Mutations in a nanobody designed against a Malvoideae non-specific lipid-transfer protein

Target, the non-specific lipid-transfer protein: MFKLINILTILVLLTFSSEIADAAPPCQEVIVSITPCLSFIKGQPDPAPGCCSGAKGLAKQANTKLDRQGICECLKGVLPKIGPYDPKRFPLIAQKCGINTLIPPISATTDCTKV

Starting nanobody (VHH): AVQLQASGGGFVQPGGSLRLSCAASGFTSNTILAGWFRQAPGKEREFVSAIIPAFKGAYYADSVKGRFTISRDNSKNTVYLQMNSLRAEDTATYYCARKLDDLYFNPRSSSDYDVWGQGTQVTVSS

This is the structural model for those sequences.
Amino acid sequence: MFKLINILTILVLLTFSSEIADAAPPCQEVIVSITPCLSFIKGQPDPAPGCCSGAKGLAKQANTKLDRQGICECLKGVLPKIGPYDPKRFPLIAQKCGINTLIPPISATTDCTKV
Amino acid sequence: AVQLQASGGGFVQPGGSLRLSCAASGFTSNTILAGWFRQAPGKEREFVSAIIPAFKGAYYADSVKGRFTISRDNSKNTVYLQMNSLRAEDTATYYCARKLDDLYFNPRSSSDYDVWGQGTQVTVSS
Repeated sequence: MFKLINILTILVLLTFSSEIADAAPPCQEVIVSITPCLSFIKGQPDPAPGCCSGAKGLAKQANTKLDRQGICECLKGVLPKIGPYDPKRFPLIAQKCGINTLIPPISATTDCTKV
Repeated sequence: AVQLQASGGGFVQPGGSLRLSCAASGFTSNTILAGWFRQAPGKEREFVSAIIPAFKGAYYADSVKGRFTISRDNSKNTVYLQMNSLRAEDTATYYCARKLDDLYFNPRSSSDYDVWGQGTQVTVSS
């Protein structure tokens, strides 16, 4: 009884600390946030209004390097599904939407450890 | 204007299957999100499933995960909901919806969908 309660308390504390400190946004949420940007990264001249809203929301969730790495890895995994696009348009989202966080070009070869 | 027609509902025994269809007419080239919701008598409309076509990303309510599958046809005019292993609690009017604008959205939130179909009744009776 006593030792089981101790183990359960420790496990709960570890999970709470892990979830609070280092949780990246789920990739399903990243997908939702970036979906309105697809027309822009494929060549439209300006980001759609939903693109800037989604990008700003992701930027607020990218507080640590681990968060940014998680977002980067998610995008590397899902972007091949949309067909041809221009990886160099990702930095332009920050510029056009007034986001202070640097967004690198994102392609299959992007090194997400350097975000 | 885009119009949606839901069909394929009916009466089925528990454990059975149905396939719902949601056909779109009018101009439909910019569907960002397509979804299914349901409403049982005396209950609020609830999320069932959604698809983001560009990523082929599918979203499901926990209560239907593993039993229901959302998909689209090649023309992108029709969205399907394959419902397997049906249960009595799946009895409801099923509504399809689409988001056509380029605003930010939550796939699970009914208020974020722009166009709604008429319902199709699904009745699962033991």

The site is mostly helical and nonpolar. In the starting design, nanobody CDR2 covers target Q28, I31, V32, I34, T35, L38, V78 and I82, while CDR3 shares V32 and T35 and extends to P36, A48 and G54. Numbering is sequential along each chain and follows no antibody scheme. All structures are computed, and the binding effects drawn from them are predictions that no experiment has checked. Each round mutates the template, meaning the best design so far.

In round 1, F55N in CDR2 gives a predicted loss. The phenylalanine lies against target I31, I34, T35, L38, V78 and I82, whereas the asparagine variant cannot be placed with confidence. A short polar amide is probably a poor substitute for a ring covering this hydrophobic patch.

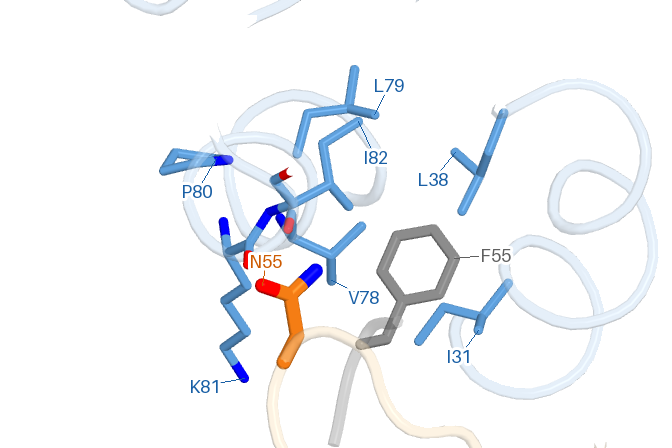
F55N overlaid on the template pose, with the old side chain gray, the new one orange, and target I31, L38, V78, L79, P80, K81 and I82 blue. Each close-up shows one of several predicted models, with close polar atoms joined by dashes; the text counts only contacts that most of the models share.

Round 2 tests L103I in CDR3, which comes out behind in the prediction. The leucine only grazes target P36, P49 and G50, and with isoleucine the binding geometry becomes uncertain. As the two are isomers, the likely difficulty is shape: isoleucine branches at the β-carbon, next to the backbone.

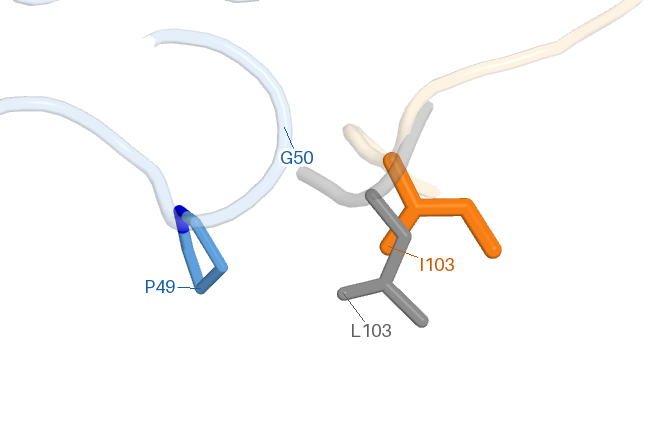
L103I beside target P49 and G50.

D102L, also in CDR3, brings a predicted loss in round 3. The aspartate rests on A48 in a target loop, but the leucine variant has no dependable pose. That contact alone does not explain why a nonpolar replacement fares worse.

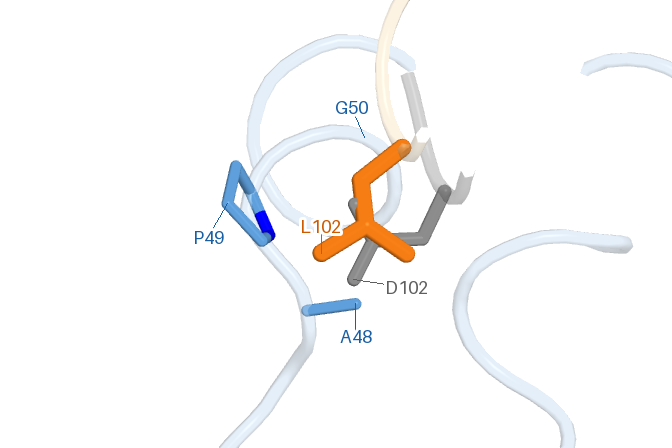
D102L overlaid on the template pose, near target A48, P49 and G50.

In round 4, the CDR3 mutation F105I falls behind in the prediction. The original ring spans V32, T35 and P36 along a target helix, and no reliable placement emerges without it. Isoleucine remains hydrophobic but may lack the reach and flat face needed to cover this surface.

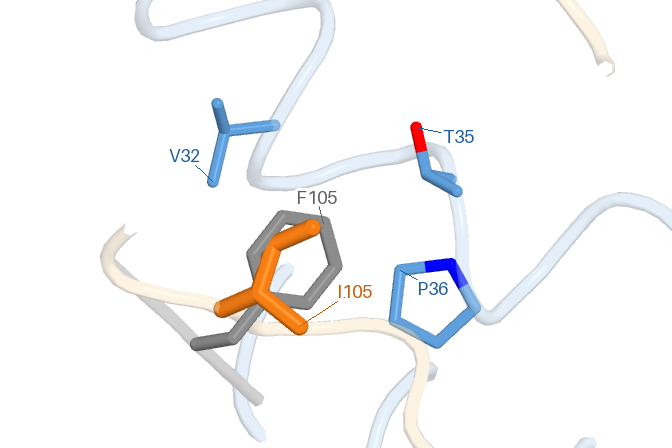
F105I overlaid on the template pose, with target V32, T35 and P36.

Round 5 introduces G57V in CDR2, for a predicted gain. Glycine makes no consistent contact with the target, whereas valine meets target I31. Having a side chain here plausibly extends the interface and restrains the loop. V57 enters the template.

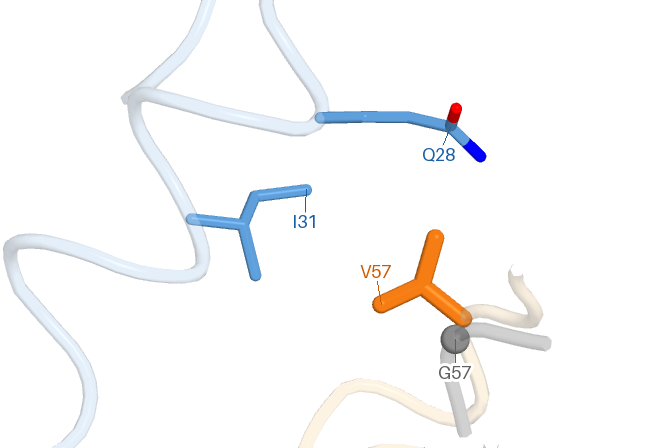
G57V beside target Q28 and I31.

F105Q produces a large predicted loss in round 6. Where phenylalanine covers target V32, T35 and P36, the glutamine variant has no well-defined binding mode. Together with F105I, this suggests that both ring shape and nonpolar character matter, and glutamine supplies neither.

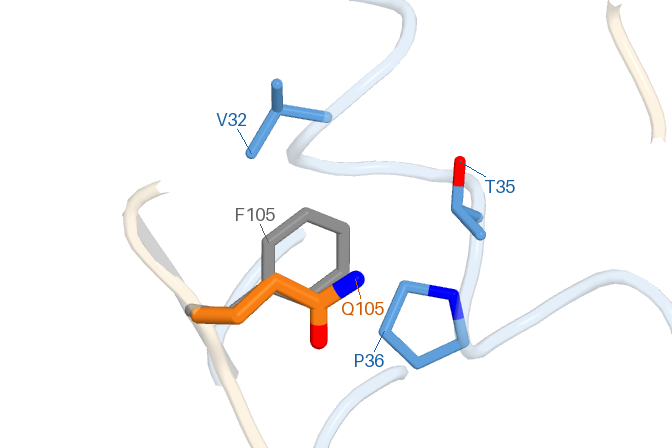
F105Q overlaid on the template pose, with target V32, T35 and P36.

In round 7, A54F in CDR2 comes out far behind in the prediction. The alanine lightly brushes target L38, K81 and I82, and the phenylalanine variant cannot be positioned reliably. The added ring may crowd the target or the nanobody's own F55, since a light contact need not imply spare room.

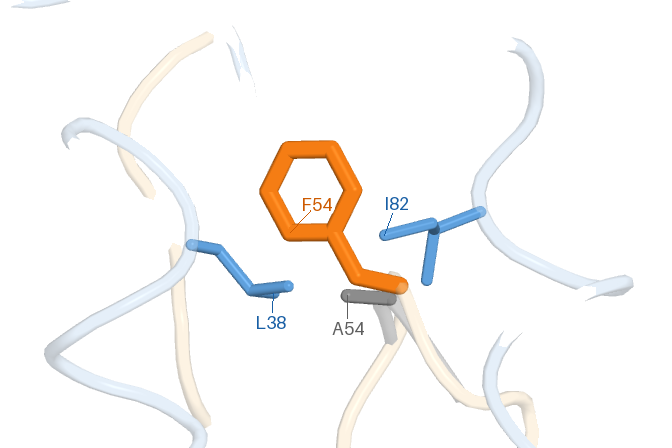
A54F near target L38 and I82.

Round 8 tests L103S, which comes out ahead in the prediction. Leucine skims target P36, P49 and G50, while serine keeps only the marginal contacts with P36 and G50. With no contact added, the benefit may come from removing bulk or from placing a polar group where leucine is poorly buried. The template now carries V57 and S103.

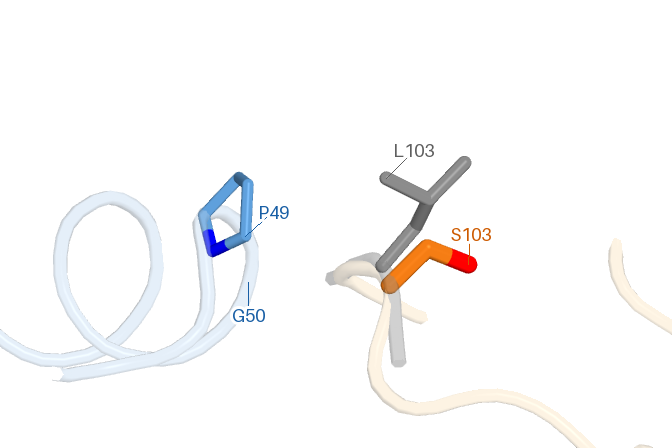
L103S beside target P49 and G50.

In round 9, F55W gives a large predicted loss. In the current template, F55 contacts target I31, I34, T35, L38, V78, L79 and I82. Tryptophan lies against the same hydrophobic residues and forms a hydrogen bond to T35, so the contacts do not account for the result. One possibility is that the larger indole fits the patch only with strain.

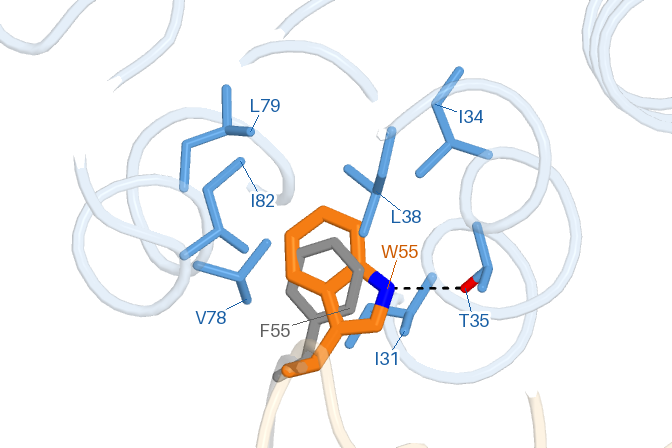
F55W among target I31, I34, T35, L38, V78, L79 and I82.

Y104F in CDR3 trails the template in the prediction for round 10. Both rings sit against target S53 and G54, leaving the difference unexplained by contacts. The tyrosine hydroxyl is the only group removed, and it may suit a partly solvent-exposed position.

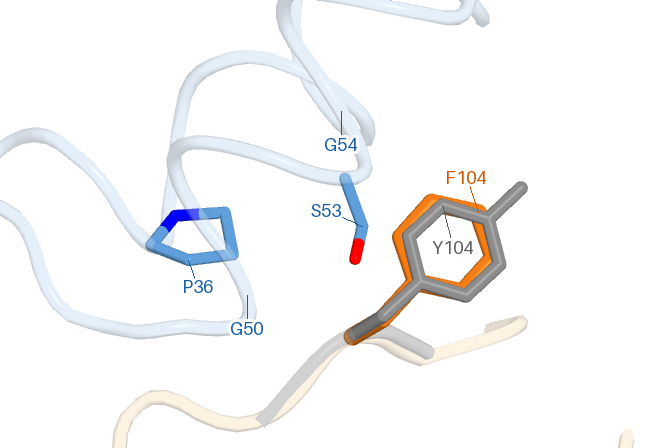
Y104F with target P36, G50, S53 and G54.

Round 11 makes the CDR2 mutation Y59T, and the result is a predicted loss. Tyrosine hydrogen-bonds to the backbone of target Q28 and leans on Q28 and V32. Threonine still touches Q28 and forms a hydrogen bond with it, but no longer reaches V32. A hydrogen bond from the backbone of nanobody A58 to Q28 also disappears, suggesting that the longer aromatic side chain helps hold this stretch against the helix.

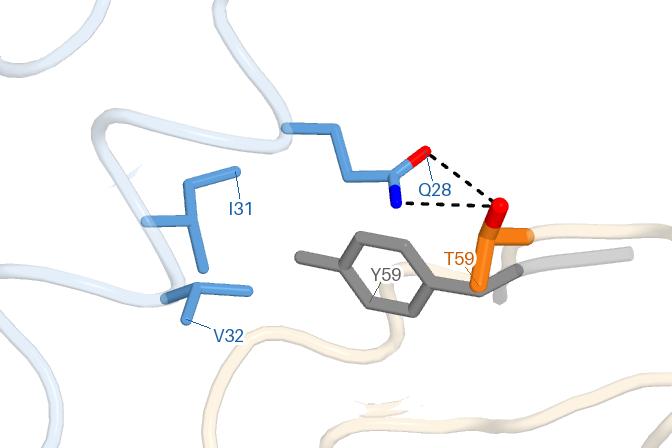
Y59T with target Q28, I31 and V32.

In round 12, V57S comes out ahead in the prediction. Serine keeps the contact that valine makes with target I31, and nanobody I52 gains one with target T35. A smaller side chain may preserve the advantage over glycine while letting CDR2 settle closer to the helix. S57 joins S103 in the template.

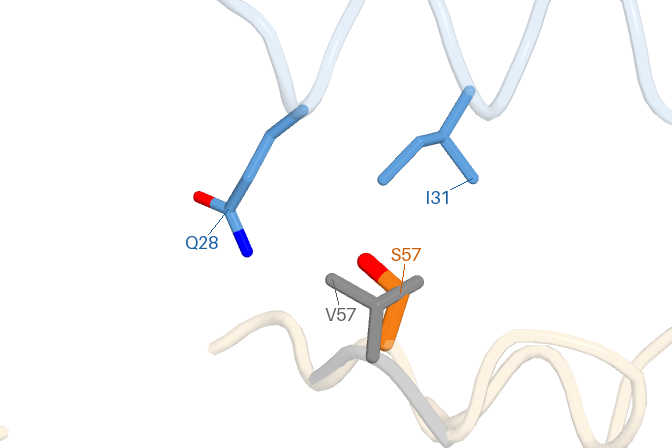
V57S beside target Q28 and I31.

S103V leads to a large predicted loss in round 13. Valine retains serine's glancing contacts with target P36 and G50 and also brushes P49, as leucine does. Like isoleucine, it is β-branched, which supports the inference that bulk near the backbone disturbs this part of CDR3.

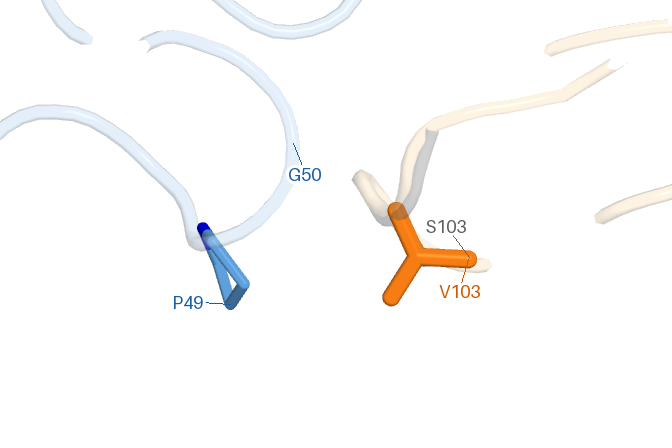
S103V beside target P49 and G50.

In round 14, S103G finishes about level with the template in the prediction. Glycine makes the same faint contacts as serine, with target P36 and G50. Serine's advantage over leucine therefore seems to owe more to small size than to its hydroxyl. S103 is retained.

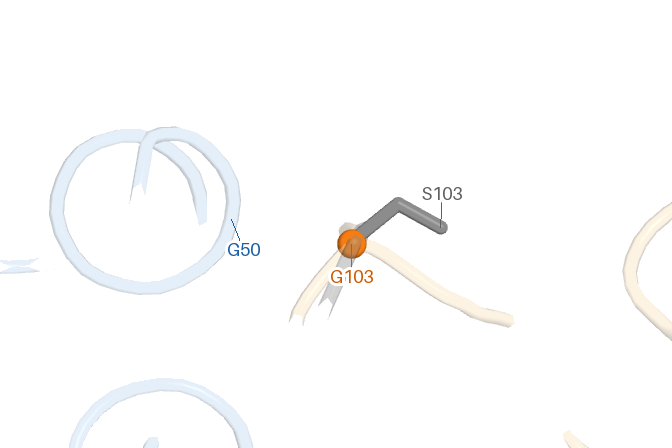
S103G beside target G50.

Round 15 tests A34S in CDR1 and leaves the prediction essentially unchanged. Neither alanine nor serine at this nanobody position makes a persistent contact with the target, so the added hydroxyl probably has little bearing on the interface. The template keeps A34.

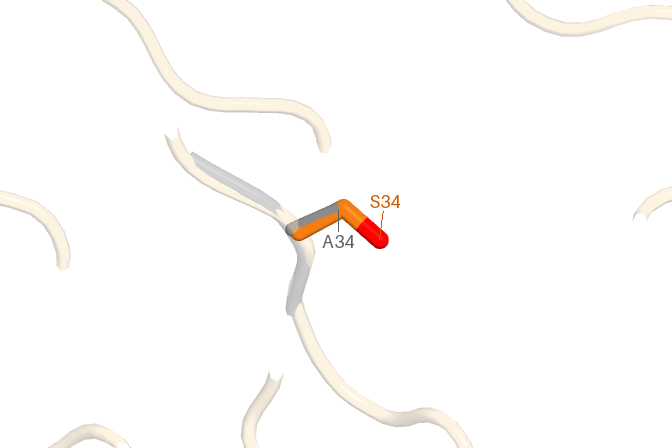
A34S, with no target residue close enough to be drawn.

The best design overall is the one from round 12, which differs from the start by G57S+L103S. It comes out far ahead of the starting nanobody in the prediction, and its interface is modeled with confidence.

Final nanobody: AVQLQASGGGFVQPGGSLRLSCAASGFTSNTILAGWFRQAPGKEREFVSAIIPAFKSAYYADSVKGRFTISRDNSKNTVYLQMNSLRAEDTATYYCARKLDDSYFNPRSSSDYDVWGQGTQVTVSS

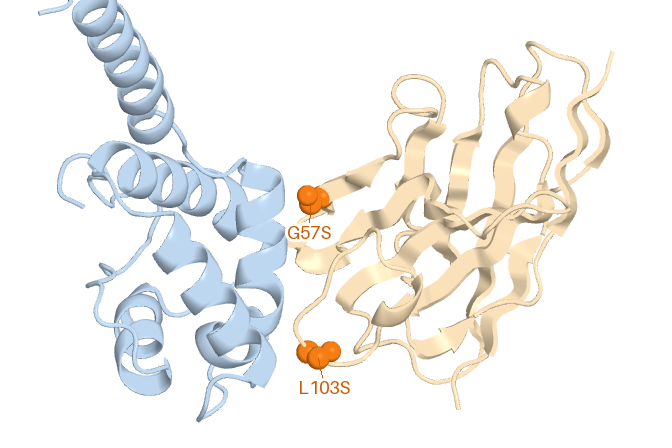
The final complex, with the target pale blue, the nanobody pale orange and the side chains changed by G57S+L103S as orange spheres.

Against this target, the predictions favor an interface carried by well-fitted aromatic side chains. Nanobody F55 covers the hydrophobic patch around target I31, L38, V78 and I82, and both asparagine and tryptophan fare worse there. Nanobody F105 lies across target V32, T35 and P36, where neither isoleucine nor glutamine replaces it. Tyrosine is preferred to threonine at nanobody position 59, beside target Q28 and V32, and to phenylalanine at 104, against target S53 and G54. Nanobody I52, A58 and P107 add contacts whose importance is untested, and D102 is better kept than changed to leucine.

Next to these rings, the predictions favor small nanobody residues: alanine at 54, serine at 57, and serine or glycine at 103. They argue against a bulky ring at 54, against larger or β-branched hydrophobic residues at 103, and against assuming that a largely nonpolar site rewards more hydrophobic side chains at its edges.